Mutational analysis of a nanobody designed against a DUF3850 protein

The target was a bacterial DUF3850 domain-containing protein, of which the sequence used may represent a single domain. The site lay mainly on its C-terminal strand, together with another strand and the end of a helix.

Target sequence: MRQHHDLKSIPDHFQPSTEGRKTFEIRKDDRNFQVGDTVTLHEYCYDYYTGRQVSGRISYIDRFAQQEGYVVFALEWIGMWIVQ

The starting binder was a nanobody of 119 residues: QVKLQESGGGLVQPGGSLRLSCASSVPLDDNTNMGWYRQAPGKQRELVAGILYLRDTKYADSVKGRFTISRDDAKNTVFLQMNSLTTEDTAVYYCNANIRRGGRFEFYWGQGTQVTVSS

The two are predicted to dock like this:
């Protein structure tokens, strides 16, 4: 079954994702990320959400050469939202 | 150029229903994500409902269970069914298209349609 994940992203990481330059995330795998899952990044600056969000689908996952408990996953970006 | 045309707004009594439509000048394909935003006087524009090409939907908490977004890709149209309306739903409703092009996201807006909920 496909799962959905909501993750925070700081502006320096969020902006390249909206531009298609950053198509991956490195995260602690406390969510059981799987290929086919959807992800929404919520732009978060220190103590507030800016209102920008970008959504994608996980297309590939790798744990090679990562610290224990961490994964890197690739994303195909689908769309962007501007919420309040 | 992407053009969005809203229709279906108007005056309705509390407890009533309206169905908004948004016609798109471009195909609703894998790169096109649609949404409805609203702005009440003196307030910031807020996302009401969104629908991705994967058919995942998103709703503001204030409308969850009362509003339903849908899309008809054959007609290049997105709909917002609004039920159990209250005066707090009074606003201008804007259709939005978020289109992925060249790795970037482009935002397009309709002109807005007024929804007024009043006795």
């Amino acid at each position: 079954m496909r799962q959905h994940h909501d993750l925070k992203s700081i502006p320096d990481h969020f902006q390249p994702s909206t531009e298609g330059r950053k198509t991956f995330e490195i995260r602690k795998d406390d969510r059981n990320f799987q290929v086919g899952d959807t992800v929404t990044l919520h732009e978060y600056c220190y103590d507030y959400y800016t209102g920008r969000q970008v959504s994608g689908r996980i297309s590939y996952i790798d744990r090679f050469a990562q610290q224990e408990g961490y994964v890197v996953f690739a994303l195909e970006w689908i769309g962007m939202w501007i919420v309040q | 150029q992407v053009k969005l045309q809203e229709s279906g707004g108007g005056l309705v009594q509390p407890g009533g229903s309206l169905r908004l439509s948004c016609a798109s000048s471009v195909p609703l394909d894998d790169n096109t994500n649609m949404g409805w935003y609203r702005q009440a006087p003196g307030k910031q524009r807020e996302l009401v409902a969104g629908i991705l090409y994967l058919r995942d939907t998103k709703y503001a908490d204030s409308v969850k269970g009362r509003f339903t977004i849908s899309r008809d890709d054959a007609k290049n149209t997105v709909f917002l069914q609004m039920n159990s309306l209250t005066t707090e739903d009074t606003a201008v409703y804007y259709c939005n298209a978020n289109i992925r092009r060249g790795g970037r996201f482009e935002f397009y807006w309709g002109q807005g349609t007024q929804v007024t909920v009043s006795s």

All structures and binding outcomes were computed rather than measured. Residues are numbered sequentially along each chain, not by an antibody scheme.

In the starting model, binder residues Arg100, Asn33, Asn98 and Tyr37 formed hydrogen bonds to the target backbone at Trp77, Ile78, Met80 and Ile82, respectively. Side chains from the binder's framework and complementarity-determining regions (CDRs) covered the same, largely hydrophobic strand. In each round, a script mutated the best design so far, termed the template.

Round 1. Lys58Ala in CDR2 was combined with Arg100Tyr in CDR3. Lys58 had formed a hydrogen bond to target Gln53, and Arg100 to the backbone of target Trp77. Our model estimated that the pair diminished binding, and it was discarded. The variant could not be placed reliably on the target. Loss of either hydrogen bond may have contributed.

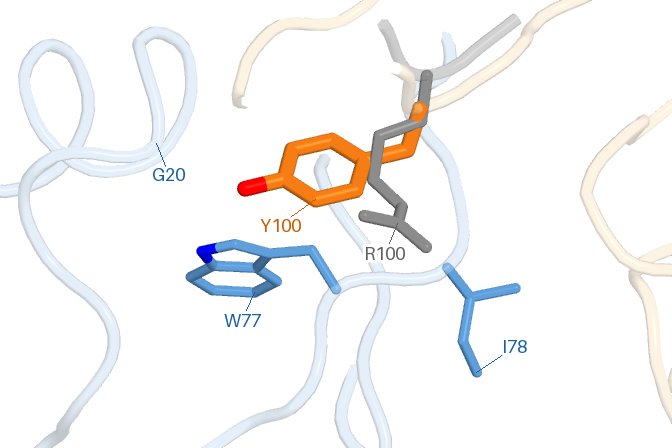
Arg100Tyr is shown with target Gly20, Trp77 and Ile78, with the old side chain in gray, the new one in orange and the target in blue. The close-ups each come from a single predicted structure, whose polar contacts are dashed; the text goes by what most predictions agree on, which may be fewer bonds.

Round 2. Tyr53His and Leu54Val altered adjacent CDR2 residues. Tyr53 had rested against target Ile78, whereas Leu54 had no persistent contact. The predicted consequence for complex formation was a gain, and the variant became the template. His53 only grazed Ile78, and binder Val54 made no lasting contact, so the contacts did not explain the improvement.

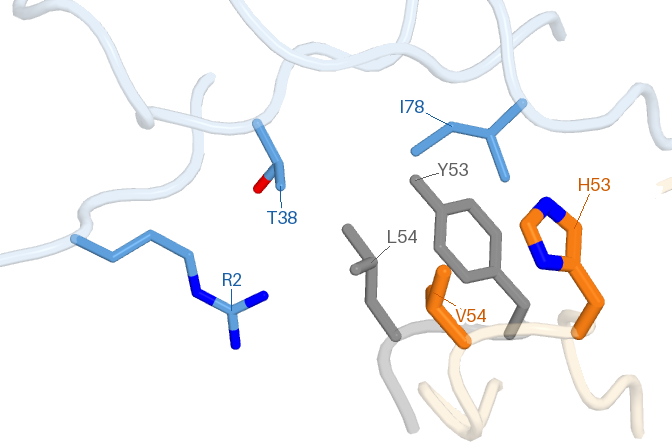
Tyr53His and Leu54Val are shown with target Arg2, Thr38 and Ile78.

Round 3. Leu52Asp introduced a negative charge in CDR2, where the leucine had lain against target Ile78 and Trp81. This binder was expected to bind more avidly than the template, and replaced it. Asp52 retained only the Ile78 contact, but binder Asn33 now met Trp81 and binder Val54 met Ile78. The smaller side chain may have let its neighbours settle closer to the strand.

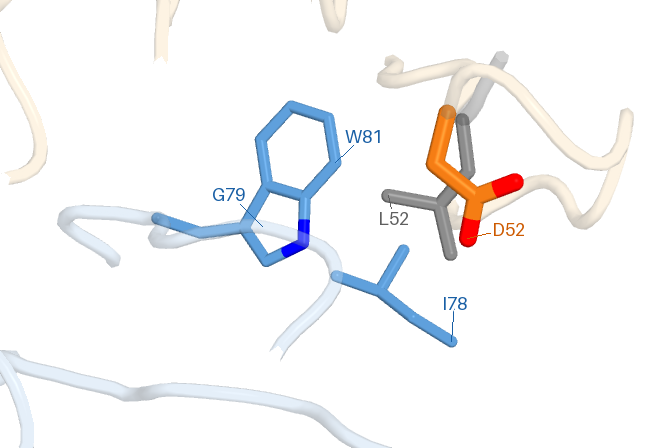
Leu52Asp is shown with target Ile78, Gly79 and Trp81.

Round 4. Val54Lys and Lys58Ile were made in CDR2. Binder Val54 had contacted target Ile78, while Lys58 had bonded to target Gln53 and lain along Trp81. Recognition of the target was predicted to deteriorate sharply, and the template was kept. No dependable complex emerged. A charge beside hydrophobic Ile78 and the removal of the Gln53 hydrogen bond were both plausible causes.

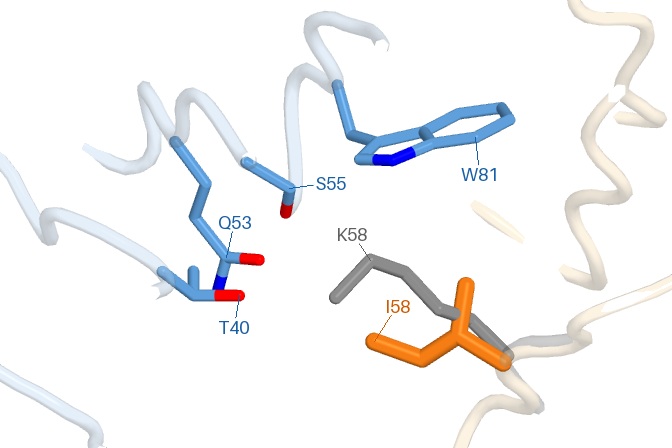
Lys58Ile is overlaid on the template's pose, with target Thr40, Gln53, Ser55 and Trp81.

Round 5. Ile51Glu in CDR2 accompanied Phe105Leu in CDR3. Ile51 had only brushed target Trp81. Phe105 had nestled among target Thr18, Val54 and Trp77 through Met80, with a backbone hydrogen bond to Thr18. Computed binding was greatly reduced, and neither mutation was retained. Leu105 kept the hydrogen bond but packed only against Gly79 and Met80. Binder Val54 also lost target Ile78, although binder Tyr37 gained contact with Ile82. Poorer filling of the phenylalanine's pocket was a likely cause, but the new charge could also have mattered.

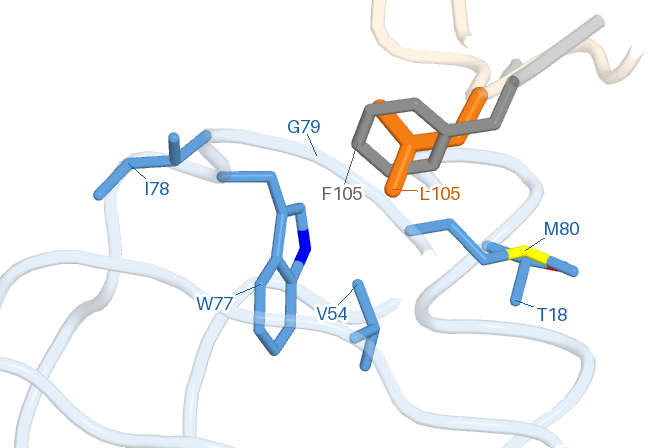
Phe105Leu is shown with target Thr18, Val54 and Trp77 through Met80.

Round 6. Gly35Ala in CDR1 and Ile51Leu in CDR2 changed residues in marginal contact with target Trp81. The model estimated that they weakened binding, so the template stood. Both contacts remained marginal. Binder Asp52 gained contact with Trp81, but framework Leu47 lost it, and the hydrogen bond from Phe105 to target Thr18 disappeared. This suggested that small changes in shape had shifted the binder's seating.

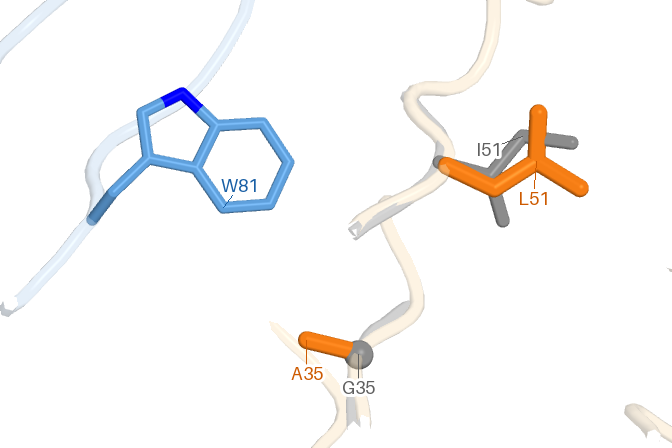
Gly35Ala and Ile51Leu are shown with target Trp81.

Round 7. Phe105Leu was tested alone, removing the ring from between target Thr18, Val54 and the C-terminal strand. The modelled consequence was a large loss of binding, and the mutation was rejected. No reliable binding geometry was obtained. The substitution was thus damaging without Ile51Glu, probably because a branched leucine could not cover the surface reached by a flat, larger ring.

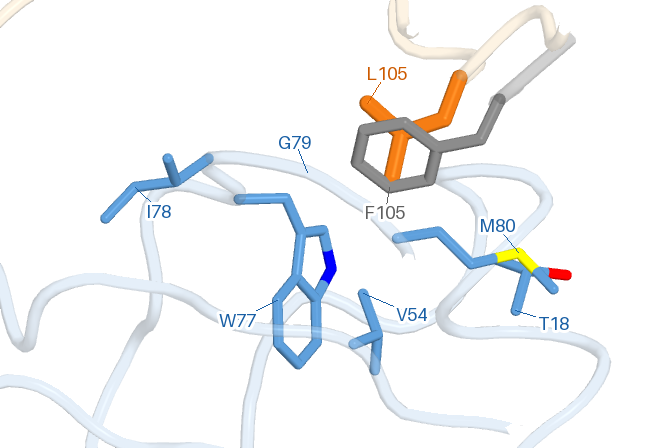
Phe105Leu is shown among target residues including Thr18, Val54, Trp77 and Met80.

Round 8. Thr32Val in CDR1 was paired with Ile51Val in CDR2. Thr32 had no consistent contact, and Ile51 had scarcely reached target Trp81. The variant was expected to bind more tightly than the template, and both mutations were carried forward. Neither valine added a direct contact, but framework Tyr37 regained its packing against target Ile82. The benefit may have arisen indirectly through loop conformation, and could not be assigned to either mutation.

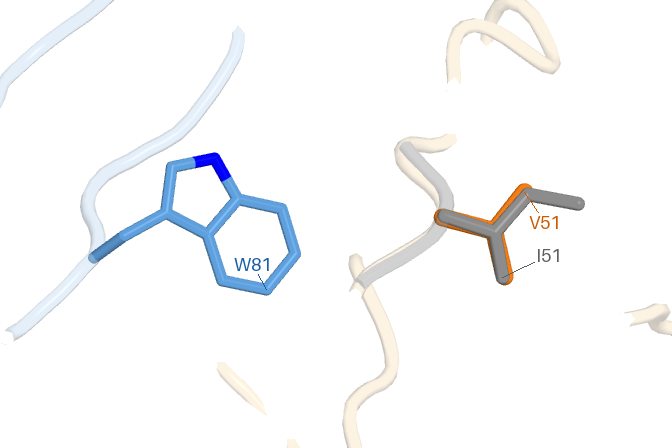
Ile51Val is shown with target Trp81.

Round 9. Arg100Asp and Phe107Asn were introduced in CDR3. Arg100 by then touched target Trp77 only lightly, whereas Phe107 covered target Met80, Trp81 and Ile82. With these mutations, recognition was predicted to deteriorate severely, and they were dropped. The binder's position was uncertain. A small polar asparagine probably suited this hydrophobic patch poorly, although the charge reversal at position 100 may have shared responsibility.

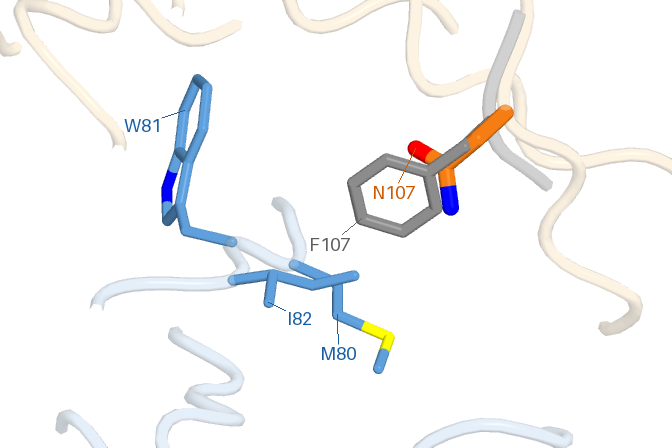
Phe107Asn is overlaid on the template's pose, with target Met80, Trp81 and Ile82.

Round 10. Asp52Asn exchanged the CDR2 carboxylate beside target Ile78 for a neutral amide of similar size. Predicted binding was much reduced, and Asp52 was kept. The model found no convincing arrangement of the complex, and the earlier contacts did not explain so large an effect. Aspartate may have supported the loop's shape, but charge was evidently not a strict requirement, since earlier designs had docked with leucine here.

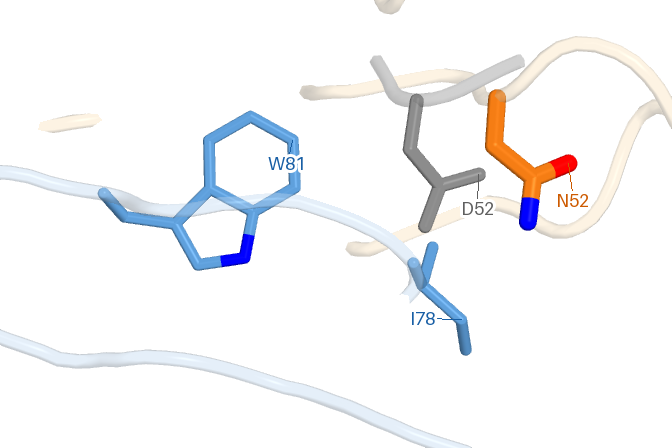
Asp52Asn is shown with target Ile78 and Trp81.

Round 11. Gly35Arg in CDR1 and Gly50Phe in CDR2 added large side chains where glycines had just reached target Trp81. Our model estimated that binding fell steeply, and the pair was discarded. No trustworthy placement was found. One or both glycines may have been providing room for the tryptophan ring.

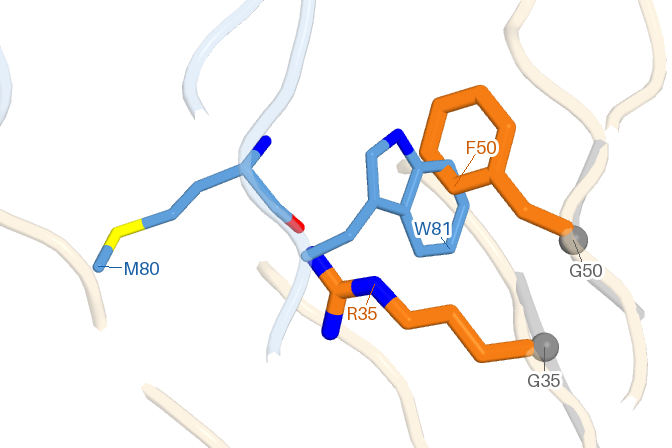
Gly35Arg and Gly50Phe are overlaid on the template's pose, with target Met80 and Trp81.

Round 12. Phe105Leu was made again, now in the template carrying Val32 and Val51, where Phe105 still contacted target Thr18, Val54 and Trp77 through Met80. The computed effect on complex formation was a large loss, leaving the template unchanged. The complex was again poorly defined, suggesting that the two valines had not relieved the dependence on the ring.

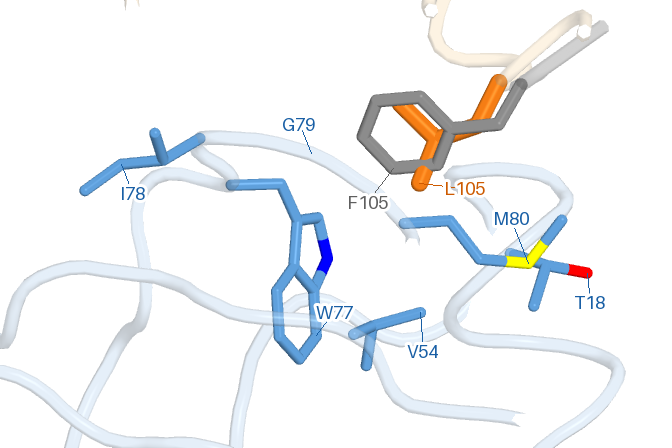
Phe105Leu is shown beside target Thr18, Val54 and the strand from Trp77 to Met80.

Round 13. Phe105Ala cut the side chain in that same target pocket back to a methyl group. This binder was expected to bind far less avidly than the template and was not retained. Its orientation could not be established. Alanine could in principle still make the backbone hydrogen bond to target Thr18, so the result pointed to lost side-chain packing.

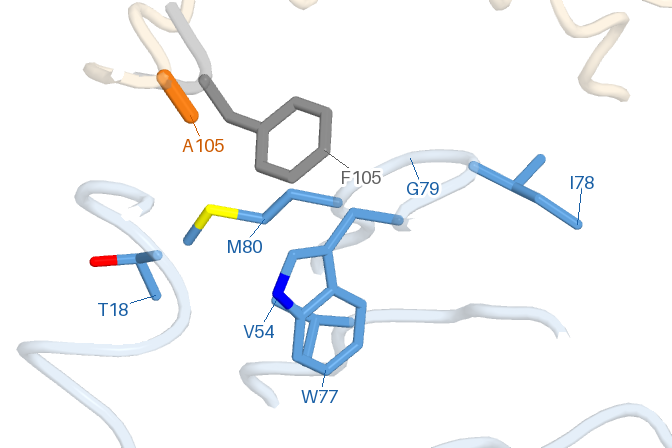
Phe105Ala is shown with target Thr18, Val54 and Trp77 through Met80.

Round 14. Gly35Arg was combined with Phe105Leu, altering both the glancing contact with target Trp81 and the broad contact around target Val54 and Met80. Recognition was predicted to worsen greatly, and the template stood. No credible complex resulted. Because Phe105Leu alone had produced a large loss, the round revealed little about Arg35.

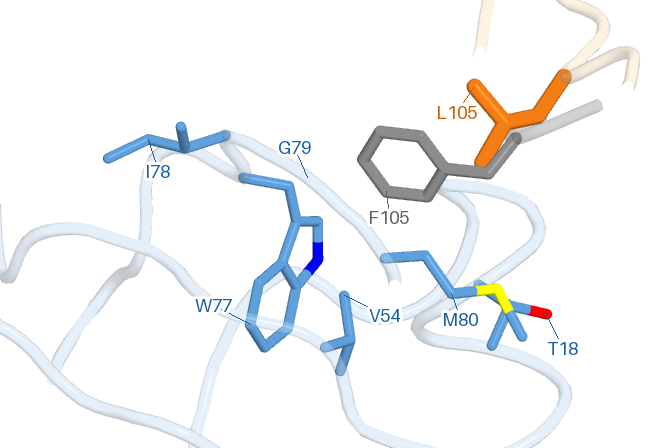
Phe105Leu is overlaid on the template's pose, with target Thr18, Val54 and Trp77 through Met80.

Round 15. Phe105Tyr added a hydroxyl to the ring lying against target Thr18, Val54 and Trp77 through Met80. Modelled binding was strongly reduced, and phenylalanine was kept. Tyr105 still touched Thr18, Gly79 and Met80, but lost target Val54, Trp77 and Ile78 and the backbone hydrogen bond. Aromatic character alone therefore seemed insufficient; the pocket probably lacked space or a polar partner for the hydroxyl.

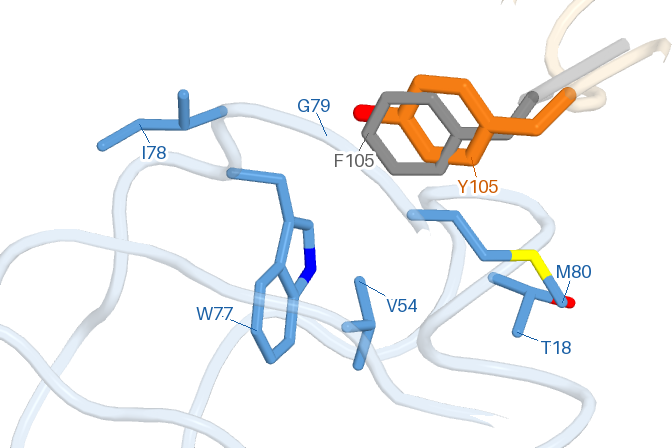
Phe105Tyr is shown with target Thr18, Val54 and Trp77 through Met80.

Round 16. Phe105His and Phe107Met replaced both CDR3 phenylalanines, the first from the pocket beside target Thr18 and the second from target Met80, Trp81 and Ile82. The model estimated that binding was greatly diminished, and both mutations were rejected. New contacts could not be assigned with confidence. Histidine was probably too small and polar for the pocket, and flexible methionine may have replaced a flat ring poorly, but their effects were not separated.

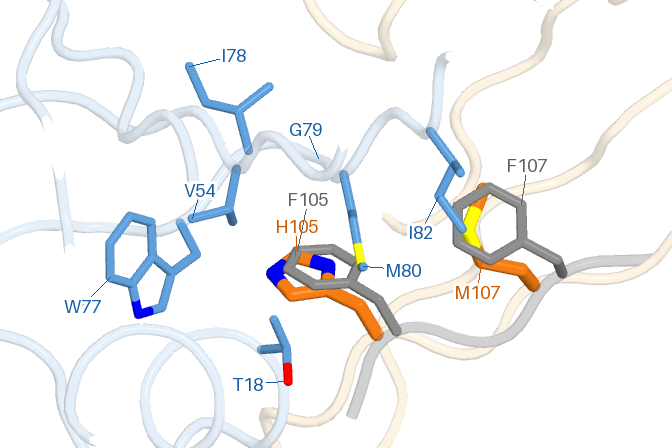
Phe105His and Phe107Met are shown with target Thr18, Val54, Trp77 through Met80, and Ile82.

Round 17. Lys58Arg accompanied Phe105Leu. Lys58 had engaged target Gln53 and Trp81, and Phe105 had filled the pocket between helix and strands. The predicted consequence was a large loss of binding, and the variant was discarded. Arg58 stayed against Trp81 but lacked the Gln53 hydrogen bond. Leu105 held Thr18, Gly79 and Met80 but not target Val54, Trp77 or Ile78. Binder Asn98 gained contact with Gly79, while binder Val54 lost Ile78. The leucine could have accounted for the outcome, leaving the effect of arginine unresolved.

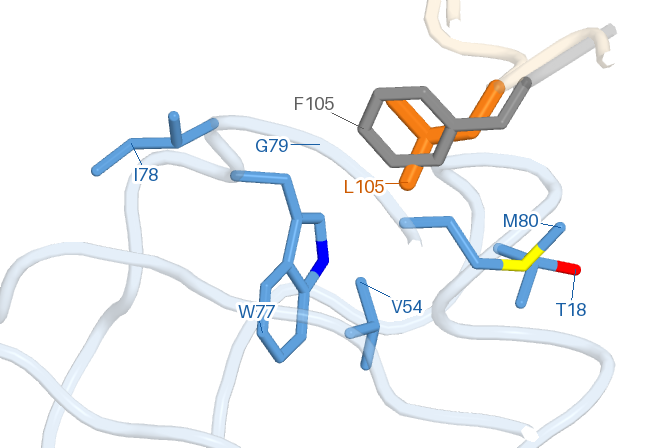
Phe105Leu is shown with target Thr18, Val54, Trp77, Ile78, Gly79 and Met80.

The best design was the template established in round 8, which carried Thr32Val, Ile51Val, Leu52Asp, Tyr53His and Leu54Val. Its predicted binding was far better than that of the starting nanobody, although the interface was modelled with only moderate confidence.

Final sequence: QVKLQESGGGLVQPGGSLRLSCASSVPLDDNVNMGWYRQAPGKQRELVAGVDHVRDTKYADSVKGRFTISRDDAKNTVFLQMNSLTTEDTAVYYCNANIRRGGRFEFYWGQGTQVTVSS

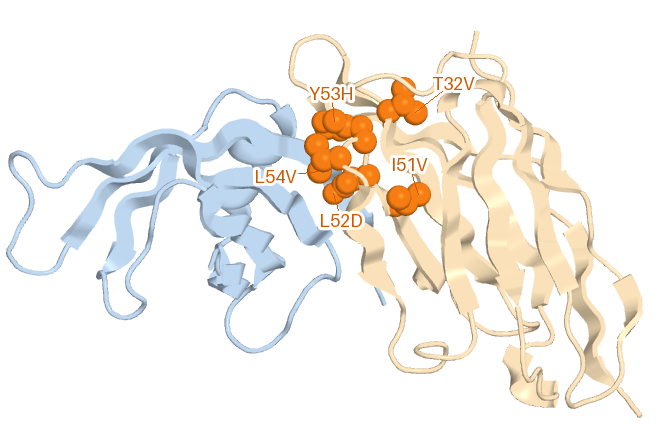
The final complex is shown with the target in pale blue, the binder in pale orange and the side chains that differ from the start as orange spheres.

Overall, the predictions favored a binder that satisfied the backbone of the target's C-terminal strand while covering its hydrophobic side chains. Binder Asn33, Asn98 and Tyr37 supplied hydrogen bonds to that backbone, Leu47 covered target Trp81 and Val83, and Gly103 and Arg104 engaged target Gly20 and Glu19 through a backbone hydrogen bond and a salt bridge, respectively. These positions were not mutated. The clearest preference was for phenylalanine at binder position 105, over leucine, alanine or tyrosine. Aspartate was preferred to leucine or asparagine at position 52, beside His53 and Val54, with all three resting on target Ile78.

Paired mutations gave less direct support for a hydrophobic ring at binder position 107, a lysine at 58 able to reach target Gln53 and Trp81, valines at 32 and 51, and glycines at 35 and 50. The predictions disfavored added bulk near target Trp81 and smaller or more polar replacements for the CDR3 phenylalanines. They favored keeping those rings and making modest changes in and around CDR2.